The site on this target, a helix-turn-helix domain-containing protein from Mucilaginibacter, posed a mixed chemical problem. Aromatic and aliphatic side chains lay among acidic and basic ones, next to a loop offering backbone hydrogen bonds, so a binder had to cover nonpolar surface while accommodating charges of both signs. All structures and outcomes described here were computed, and no binding was measured.

Target sequence: MYMLPLSYFFEMAECDPRISVTHVGLYAAIIYYWHRLDCPGSFRVFAKELMKLAKISSCTTYHKCIRDLNAYGYLNYEPSFDRKVGSLIIFTSINHNQRNE

Starting antibody Fv: VH: EVQLQESGPSLVKPSQTLSLTCSVTGDSVTNRAWSWIRKFPGNKLEYMGYIDFTGSTYYHPSLKSRISITRDTSKNQYYLQLNSVTTEDTATYYCASGTARVWGAGTTVTVSS VL: DIVLTQSPATLSVTPGDSVSLSCRASQSVNYFLHWYQQKSHESPRLLIKYASTLESGIPSRFSGSGSGTDFTLSINSVETEDFGMYFCQQHFLTPFTFGGGTKLEIK

In silico complex, binder last:
């Protein structure tokens, strides 16, 4: 079943008290970046690009926020330790494919 | 309507750098991701990499040590550089929009002594 | 890397026939699978995006189906301008990959 990342986010976030305006802002920035990549299934992105889009000035705030979104199940986030390779992001609504066999 | 046109040499000697230009019309090179794709003899296609709207790049891991994709926003162009080429780099090179929705005409590059 | 296996390698048909082309992925690509047509001396042309969405300007005799690992491109009543190569491409996980192609040729 296909569900747009934005619809998925708000359906799950409506009753989730852990989601703040910062999480909403970051998720929106991630969706904007995804759209500008022509909506691939997964993508790599650098923290600085998302921070710029989301208006997050603190690396500490960003890393907490992106790890929260991952831990709470709104996206899959795989950090990169190669400075020439961005971190991997897959939206949970897109990654919801346990039934293809 | 987006149109893409490749330009560059048709013959490059082994060990040299292959340099190609893609001219973009109908859209700004800063509005989306732009990619390079090549088709080898025998019809095998390879997605080489892209440059996104921020100027950040993705490269195929097998090419990562040799490839560079850059852009010039004032000319509305983006570029491929492939270092240390061998005869195995002989292919038709295409520029394309992001996930290859729109393709250029293609330019055939032969790597030969 | 995700391998896309296209079958058959060659499909010989008479205009008016209906055909199906297969693309099978080595792991799930969800619906992130495109279909392209490439005629001799031309650039690839997008036919179907996201497994089943017809690209604007493509005739309705083309359709796509499938998700996950098994995908099908169908051409209802093949026309003479349809002969050429057909490729699938996944854009789910980098590196994005293409299938080996199916040649559609006149019988």
């Amino acid at each position: 079943m296909y569900m747009l990342p934005l619809s998925y986010f708000f359906e799950m976030a409506e009753c989730d008290p852990r989601i703040s305006v910062t999480h909403v802002g970051l998720y929106a920035a991630i969706i904007y970046y995804w759209h500008r990549l022509d909506c691939p299934g997964s993508f790599r992105v650098f923290a600085k690009e998302l921070m710029k889009l989301a208006k997050i000035s603190s690396c500490t705030t960003y890393h907490k926020c992106i790890r929260d979104l991952n831990a709470y199940g709104y996206l899959n986030y795989e950090p990169s330790f190669d400075r020439k390779v961005g971190s991997l992001i897959i939206f949970t609504s897109i990654n919801h494919n346990q039934r293809n066999e | 309507e987006v149109q893409l046109q490749e330009s560059g040499p048709s013959l490059v000697k082994p060990s040299q750098t292959l340099s190609l230009t893609c001219s973009v019309t109908g859209d700004s090179v800063t509005n989306r991701a732009w990619s390079w794709i090549r088709k080898f003899p025998g019809n095998k296609l390879e997605y080489m990499g892209y440059i996104d709207f921020t100027g950040s790049t993705y490269y195929h891991p097998s090419l990562k040590s040799r490839i560079s994709i850059t852009r010039d926003t004032s000319k509305n162009q983006y570029y491929l550089q492939l270092n240390s080429v061998t005869t195995e780099d002989t292919a038709t090179y295409y520029c394309a929009s992001g996930t290859a929705r729109v393709w250029g005409a293609g330019t055939t590059v032969t790597v030969s002594s | 890397d995700i391998v896309l296996t296209q079958s058959p390698a060659t499909l010989s048909v008479t205009p008016g026939d209906s055909v199906s082309l297969s693309c099978r992925a080595s792991q799930s690509v969800n619906y992130f699978l495109h279909w392209y047509q490439q005629k001799s001396h031309e650039s690839p042309r997008l036919l179907i995006k996201y497994a089943s969405t017809l690209e604007s300007g493509i005739p309705s005799r083309f359709s796509g189906s499938g998700s996950g690992t098994d995908f099908t491109l169908s051409i209802n009543s093949v026309e003479t301008e349809d002969f050429g190569m057909y490729f699938c491409q996944q854009h789910f996980l980098t590196p994005f990959t293409f299938g080996g192609g199916t040649k559609l040729e006149i019988k």

Heavy- and light-chain residues carry the prefixes H: and L:, target residues carry none, and numbering is sequential along each chain. In the starting model, CDR-H1 and CDR-H2 lay against the helical residues Y32, Y33, R36 and L37, with CDR-H2 also reaching F46 and E49. CDR-H3 met D38, and the light chain held the loop running from there to S42. Each trial altered the running best, initially this design, and was compared with it.

Trial 1 tested H:D52S, and binding to the target rose, according to the model. The CDR-H2 aspartate had hydrogen-bonded to Y33 and packed against it, whereas serine only grazed Y33, L37 and E49. However, neighbouring H:T54 and H:S56 gained hydrogen bonds to E49. Removing a negative charge near that glutamate probably let the loop's hydroxyls engage it. Farther away, L:Y31 met Q98 and the H:T30 backbone lost its bond to R36. The change was carried forward.

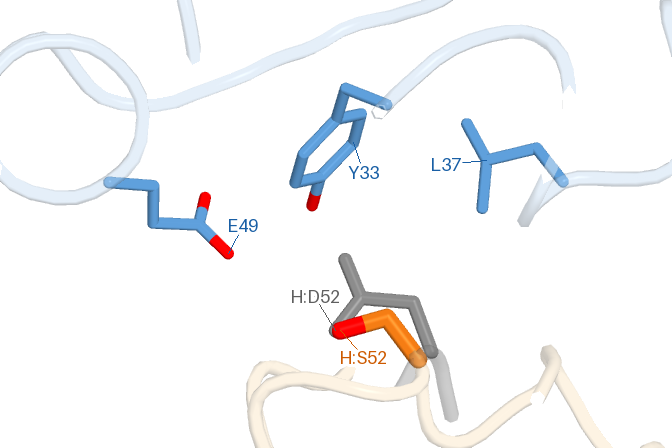
H:D52S is shown with Y33, L37 and E49, with the old side chain in gray, the new one in orange and target residues in blue. Each close-up shows one of several predicted models, with close polar atoms joined by dashes; the discussion ignores those that don't recur across predictions.

In the presence of H:R101V (trial 2), predicted binding appeared unaffected. The CDR-H3 arginine had packed on D38 and formed a salt bridge with it, while valine made only marginal contact. The ion pair evidently added little, perhaps because water competes well for such charges. The running best was unchanged.

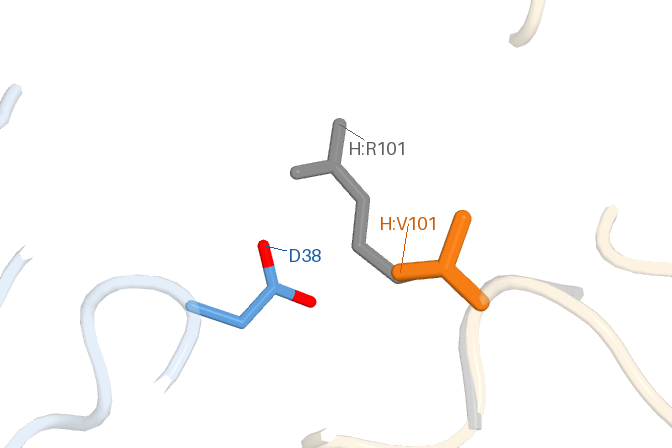
H:R101V is shown with D38.

The H:T54S variant of trial 3 was predicted to be a worse binder than the running best. Serine kept the hydrogen bond to E49 but lost threonine's packing on Y33. This suggested that the methyl group mattered, either by covering nonpolar surface or by steadying CDR-H2. Threonine was retained.

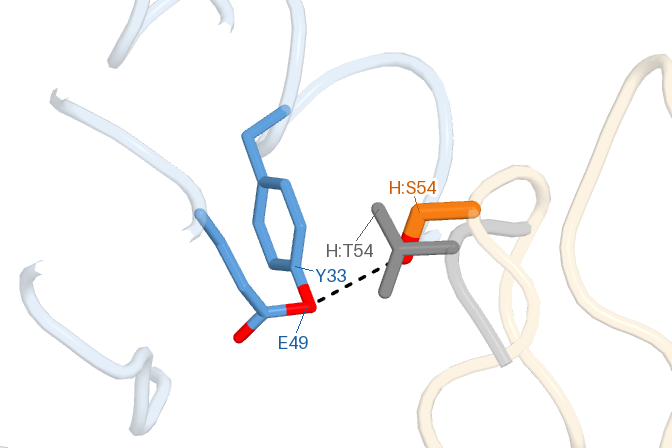
H:T54S is shown with Y33 and E49.

With L:Y31F in trial 4, modelled binding held steady. Removing the hydroxyl from this CDR-L1 ring exchanged packing on Q98 for packing on M1. Both lie near the ends of the target chain, and neither contact seemed preferable. The change was not adopted.

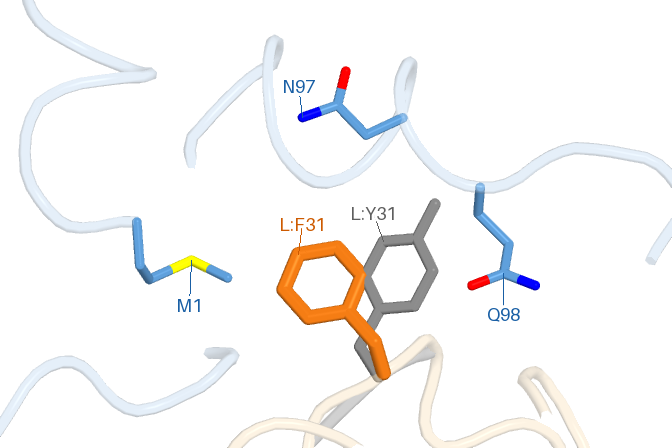
L:Y31F is shown with M1, N97 and Q98.

When H:T30G was introduced in trial 5, computed binding appeared unaltered. Neither threonine nor glycine made a persistent target contact from this CDR-H1 position, so there was little direct interaction to lose. The running best stood.

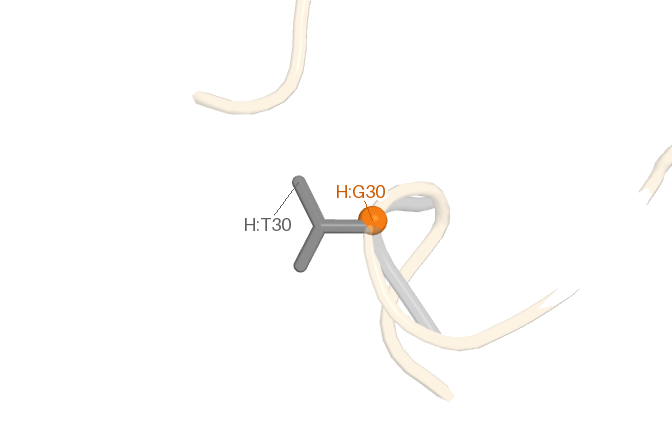
H:T30G is shown, with no target residue near enough to be drawn.

The H:T54D+L:T94G variant (trial 6) was a worse binder than the running best in the prediction. Aspartate replaced a hydrogen-bond donor to E49 with a like charge and no longer packed on Y33, while the H:S56 hydrogen bond moved from E49 to Y33. In CDR-L3, position 94 merely traded a faint contact with R44 for one with S42. Repulsion from E49 was the likelier cause, although the changes were not separated. Neither was kept.

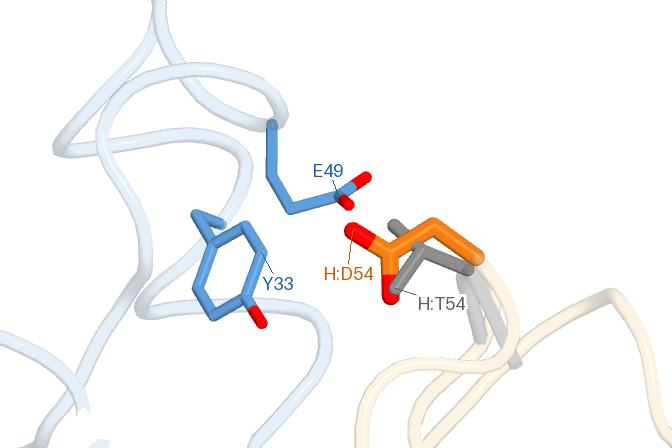
H:T54D is shown with Y33 and E49.

Trial 7 combined H:T30V+L:F92H, and modelled binding dropped. Valine only brushed R36. Histidine in CDR-L3 preserved the backbone hydrogen bonds to S42 but lost phenylalanine's packing on G41. A more polar ring may cover that glycine less well, though a cost from the valine could not be excluded. The pair was discarded.

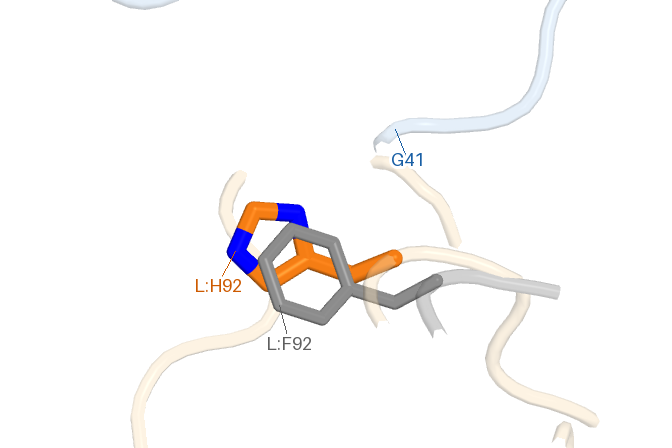
L:F92H is shown with G41.

In the presence of H:R32Y+L:F92I (trial 8), predicted binding appeared about the same. The CDR-H1 arginine had scarcely reached R36, whereas tyrosine packed on R36 and D38 and hydrogen-bonded to D38. Isoleucine kept both the G41 packing and the backbone bonds to S42. Light-chain position 92 therefore seemed to accept a nonpolar side chain without a ring, unless the two changes offset each other. The running best was retained.

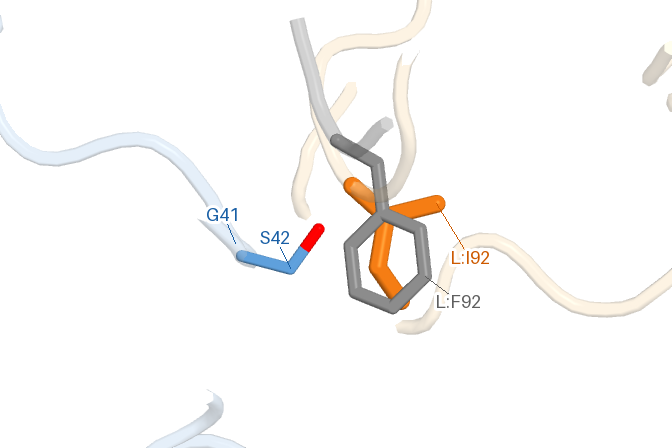
L:F92I is shown with G41 and S42.

The H:S56F variant of trial 9 was predicted to be a better binder than the running best. Serine's hydrogen bond to E49 gave way to packing on F46 and E49, and nearby H:Y58 began to pack on R44. An aromatic ring can cover both another ring and the aliphatic stem of a glutamate, and this probably outweighed the lost polar contact. The change joined H:D52S in the running best.

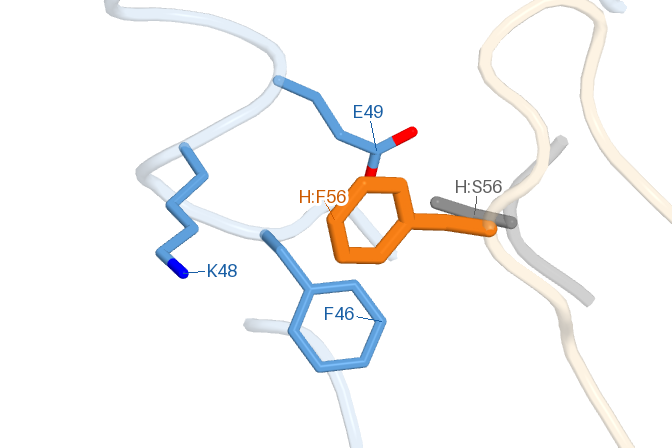
H:S56F is shown with F46, K48 and E49.

Trial 10 tested H:F53L+L:T94G, and binding rose in the model. Leucine packed on Y32, Y33 and R36, as phenylalanine had, while glycine gave up faint contacts with S42 and R44. H:R32 gained a salt bridge with D38 and packed on R36 despite their like charges. Meanwhile, hydrogen bonds from H:S52 to Y33 and from H:T99 to D38 were lost, as was H:T54 packing on Y33. These contacts did not clearly explain the gain, and neither change could be credited alone. Both were carried forward.

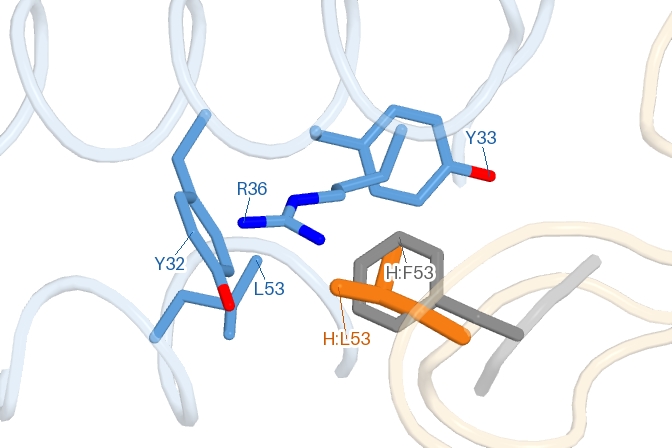
H:F53L is shown with the target's Y32, Y33, R36 and L53.

With L:Y50D present in trial 11, computed binding appeared unaffected. The CDR-L2 tyrosine had packed on M1 and hydrogen-bonded to the backbone of D38 and C39, whereas aspartate only grazed Y2. The contacts did not explain why this loss carried no apparent cost. The change was not adopted.

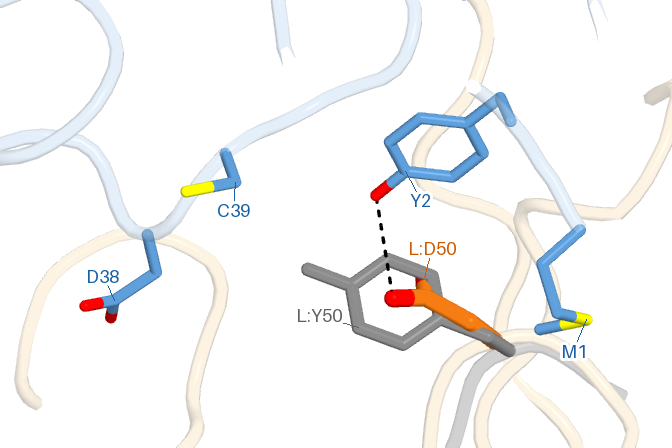
L:Y50D is shown with M1, Y2, D38 and C39.

The L:F96Y variant (trial 12) was modelled as about as good a binder as the running best. The CDR-L3 ring still packed on P40, its new hydroxyl bonded to the S42 backbone, and H:T99 gained packing on L37. The added bond may only have repaid the cost of removing water from the hydroxyl. Phenylalanine was retained.

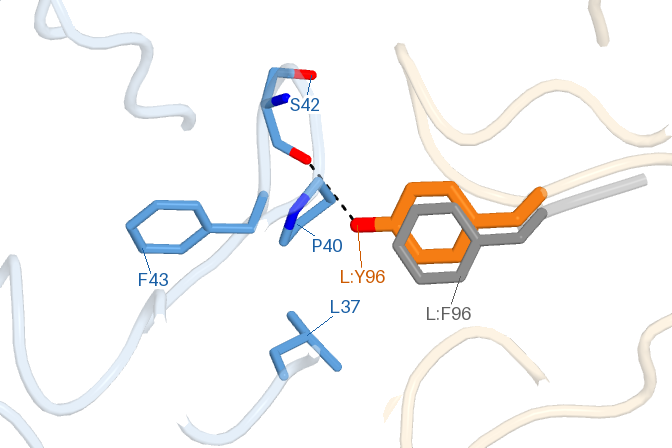
L:F96Y is shown with L37, P40, S42 and F43.

Trial 13 tested H:L53K+H:T54D, and predicted binding dropped sharply. Lysine still packed on Y32 and R36, but both it and H:S52 lost their packing on Y33. Aspartate gave up threonine's hydrogen bond to E49 and its packing on E49 and the target's L53. It formed a salt bridge with K52 but again lay near the like-charged E49. Placing charges on this partly nonpolar patch, each near a charge of the same sign, probably caused the loss, although their shares were unresolved. Neither change was kept.

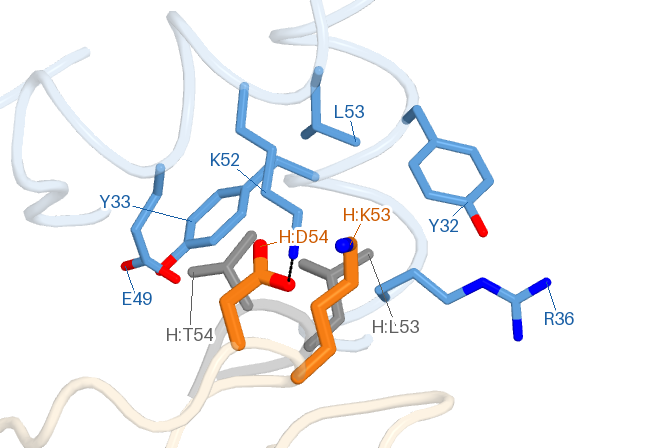
H:L53K+H:T54D is shown with the target's Y32, Y33, R36, E49, K52 and L53.

In the presence of H:S97R (trial 14), modelled binding appeared unchanged. The CDR-H3 serine had made little contact with D38. Arginine formed a salt bridge with it, but the H:T99 backbone lost its hydrogen bond to the same residue, so one interaction may simply have replaced another. The running best stood.

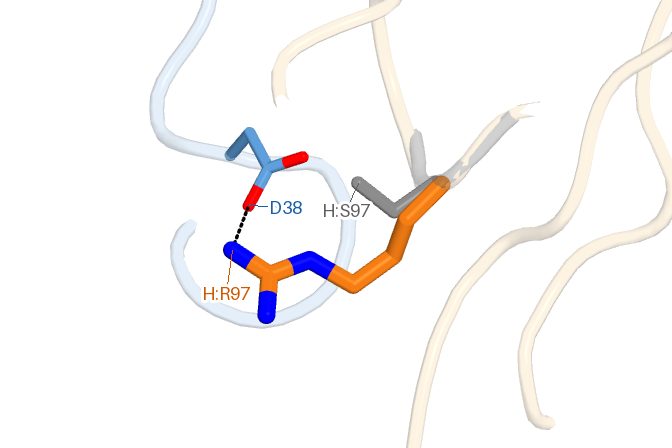
H:S97R is shown with D38.

The H:N31V variant of trial 15 was predicted to bind about as well as the running best. This CDR-H1 position hydrogen-bonded to R36 through its backbone, which valine did equally, so the side chain seemed to matter little. Asparagine was retained.

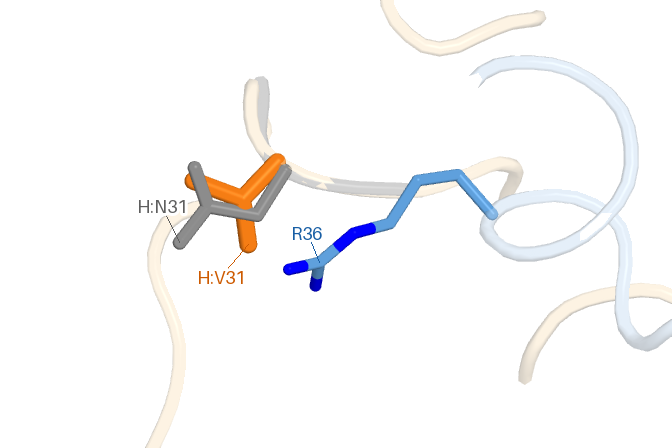
H:N31V is shown with R36.

Trial 16 tested H:R32Y alone, and binding held steady in the model. Tyrosine kept the packing on R36 without the like charge, and replaced the D38 salt bridge with packing and a hydrogen bond. Relieving a repulsion while losing an attraction plausibly balanced out. The change was not adopted.

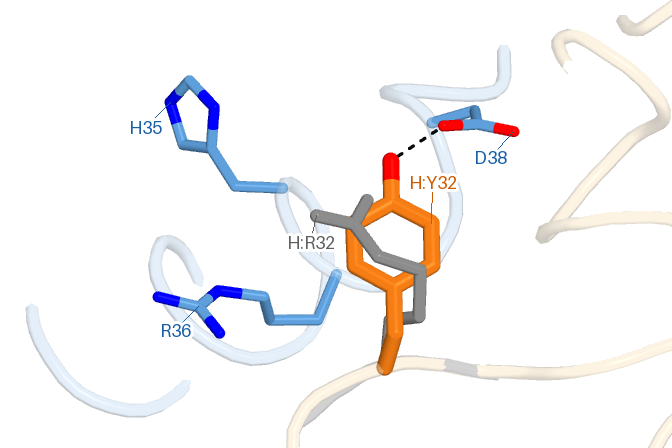
H:R32Y is shown with H35, R36 and D38.

The best design overall was that of trial 10, carrying H:D52S+H:F53L+H:S56F+L:T94G. It was predicted to bind far better than the starting Fv, and its interface was modelled with confidence.

Final sequence: VH: EVQLQESGPSLVKPSQTLSLTCSVTGDSVTNRAWSWIRKFPGNKLEYMGYISLTGFTYYHPSLKSRISITRDTSKNQYYLQLNSVTTEDTATYYCASGTARVWGAGTTVTVSS VL: DIVLTQSPATLSVTPGDSVSLSCRASQSVNYFLHWYQQKSHESPRLLIKYASTLESGIPSRFSGSGSGTDFTLSINSVETEDFGMYFCQQHFLGPFTFGGGTKLEIK

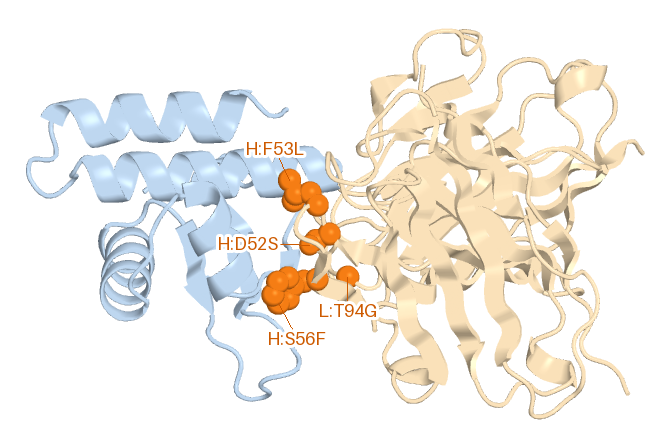
The whole final complex is shown with the target in pale blue, the binder in pale orange and the side chains that differ from the start as orange spheres.

Taken together, the predictions favored an uncharged CDR-H2 against the surface formed by Y32, Y33, R36, F46 and E49. The preferred set was a small hydroxyl residue at H:52, a nonpolar residue such as leucine at H:53, threonine at H:54 to bond with E49 while packing, and an aromatic ring at H:56 against F46. In the final model, H:Y58 extended this patch by hydrogen-bonding to Y33 and E49 and packing on R44, V45 and F46, although it was never varied. The backbones of H:N31 and H:A33 held R36, and those of L:H91 and L:F92 held G41 and S42. L:F32, L:F92 and L:F96 covered P40 and G41, with nonpolar side chains apparently suiting L:92.

The predictions argued chiefly against acidic residues near E49, at H:52 or H:54, and against shortening H:T54 to serine. Lysine at H:53 and histidine at L:92 were also suspect, though each was seen only alongside another change. Adding or removing salt bridges to D38 made little predicted difference.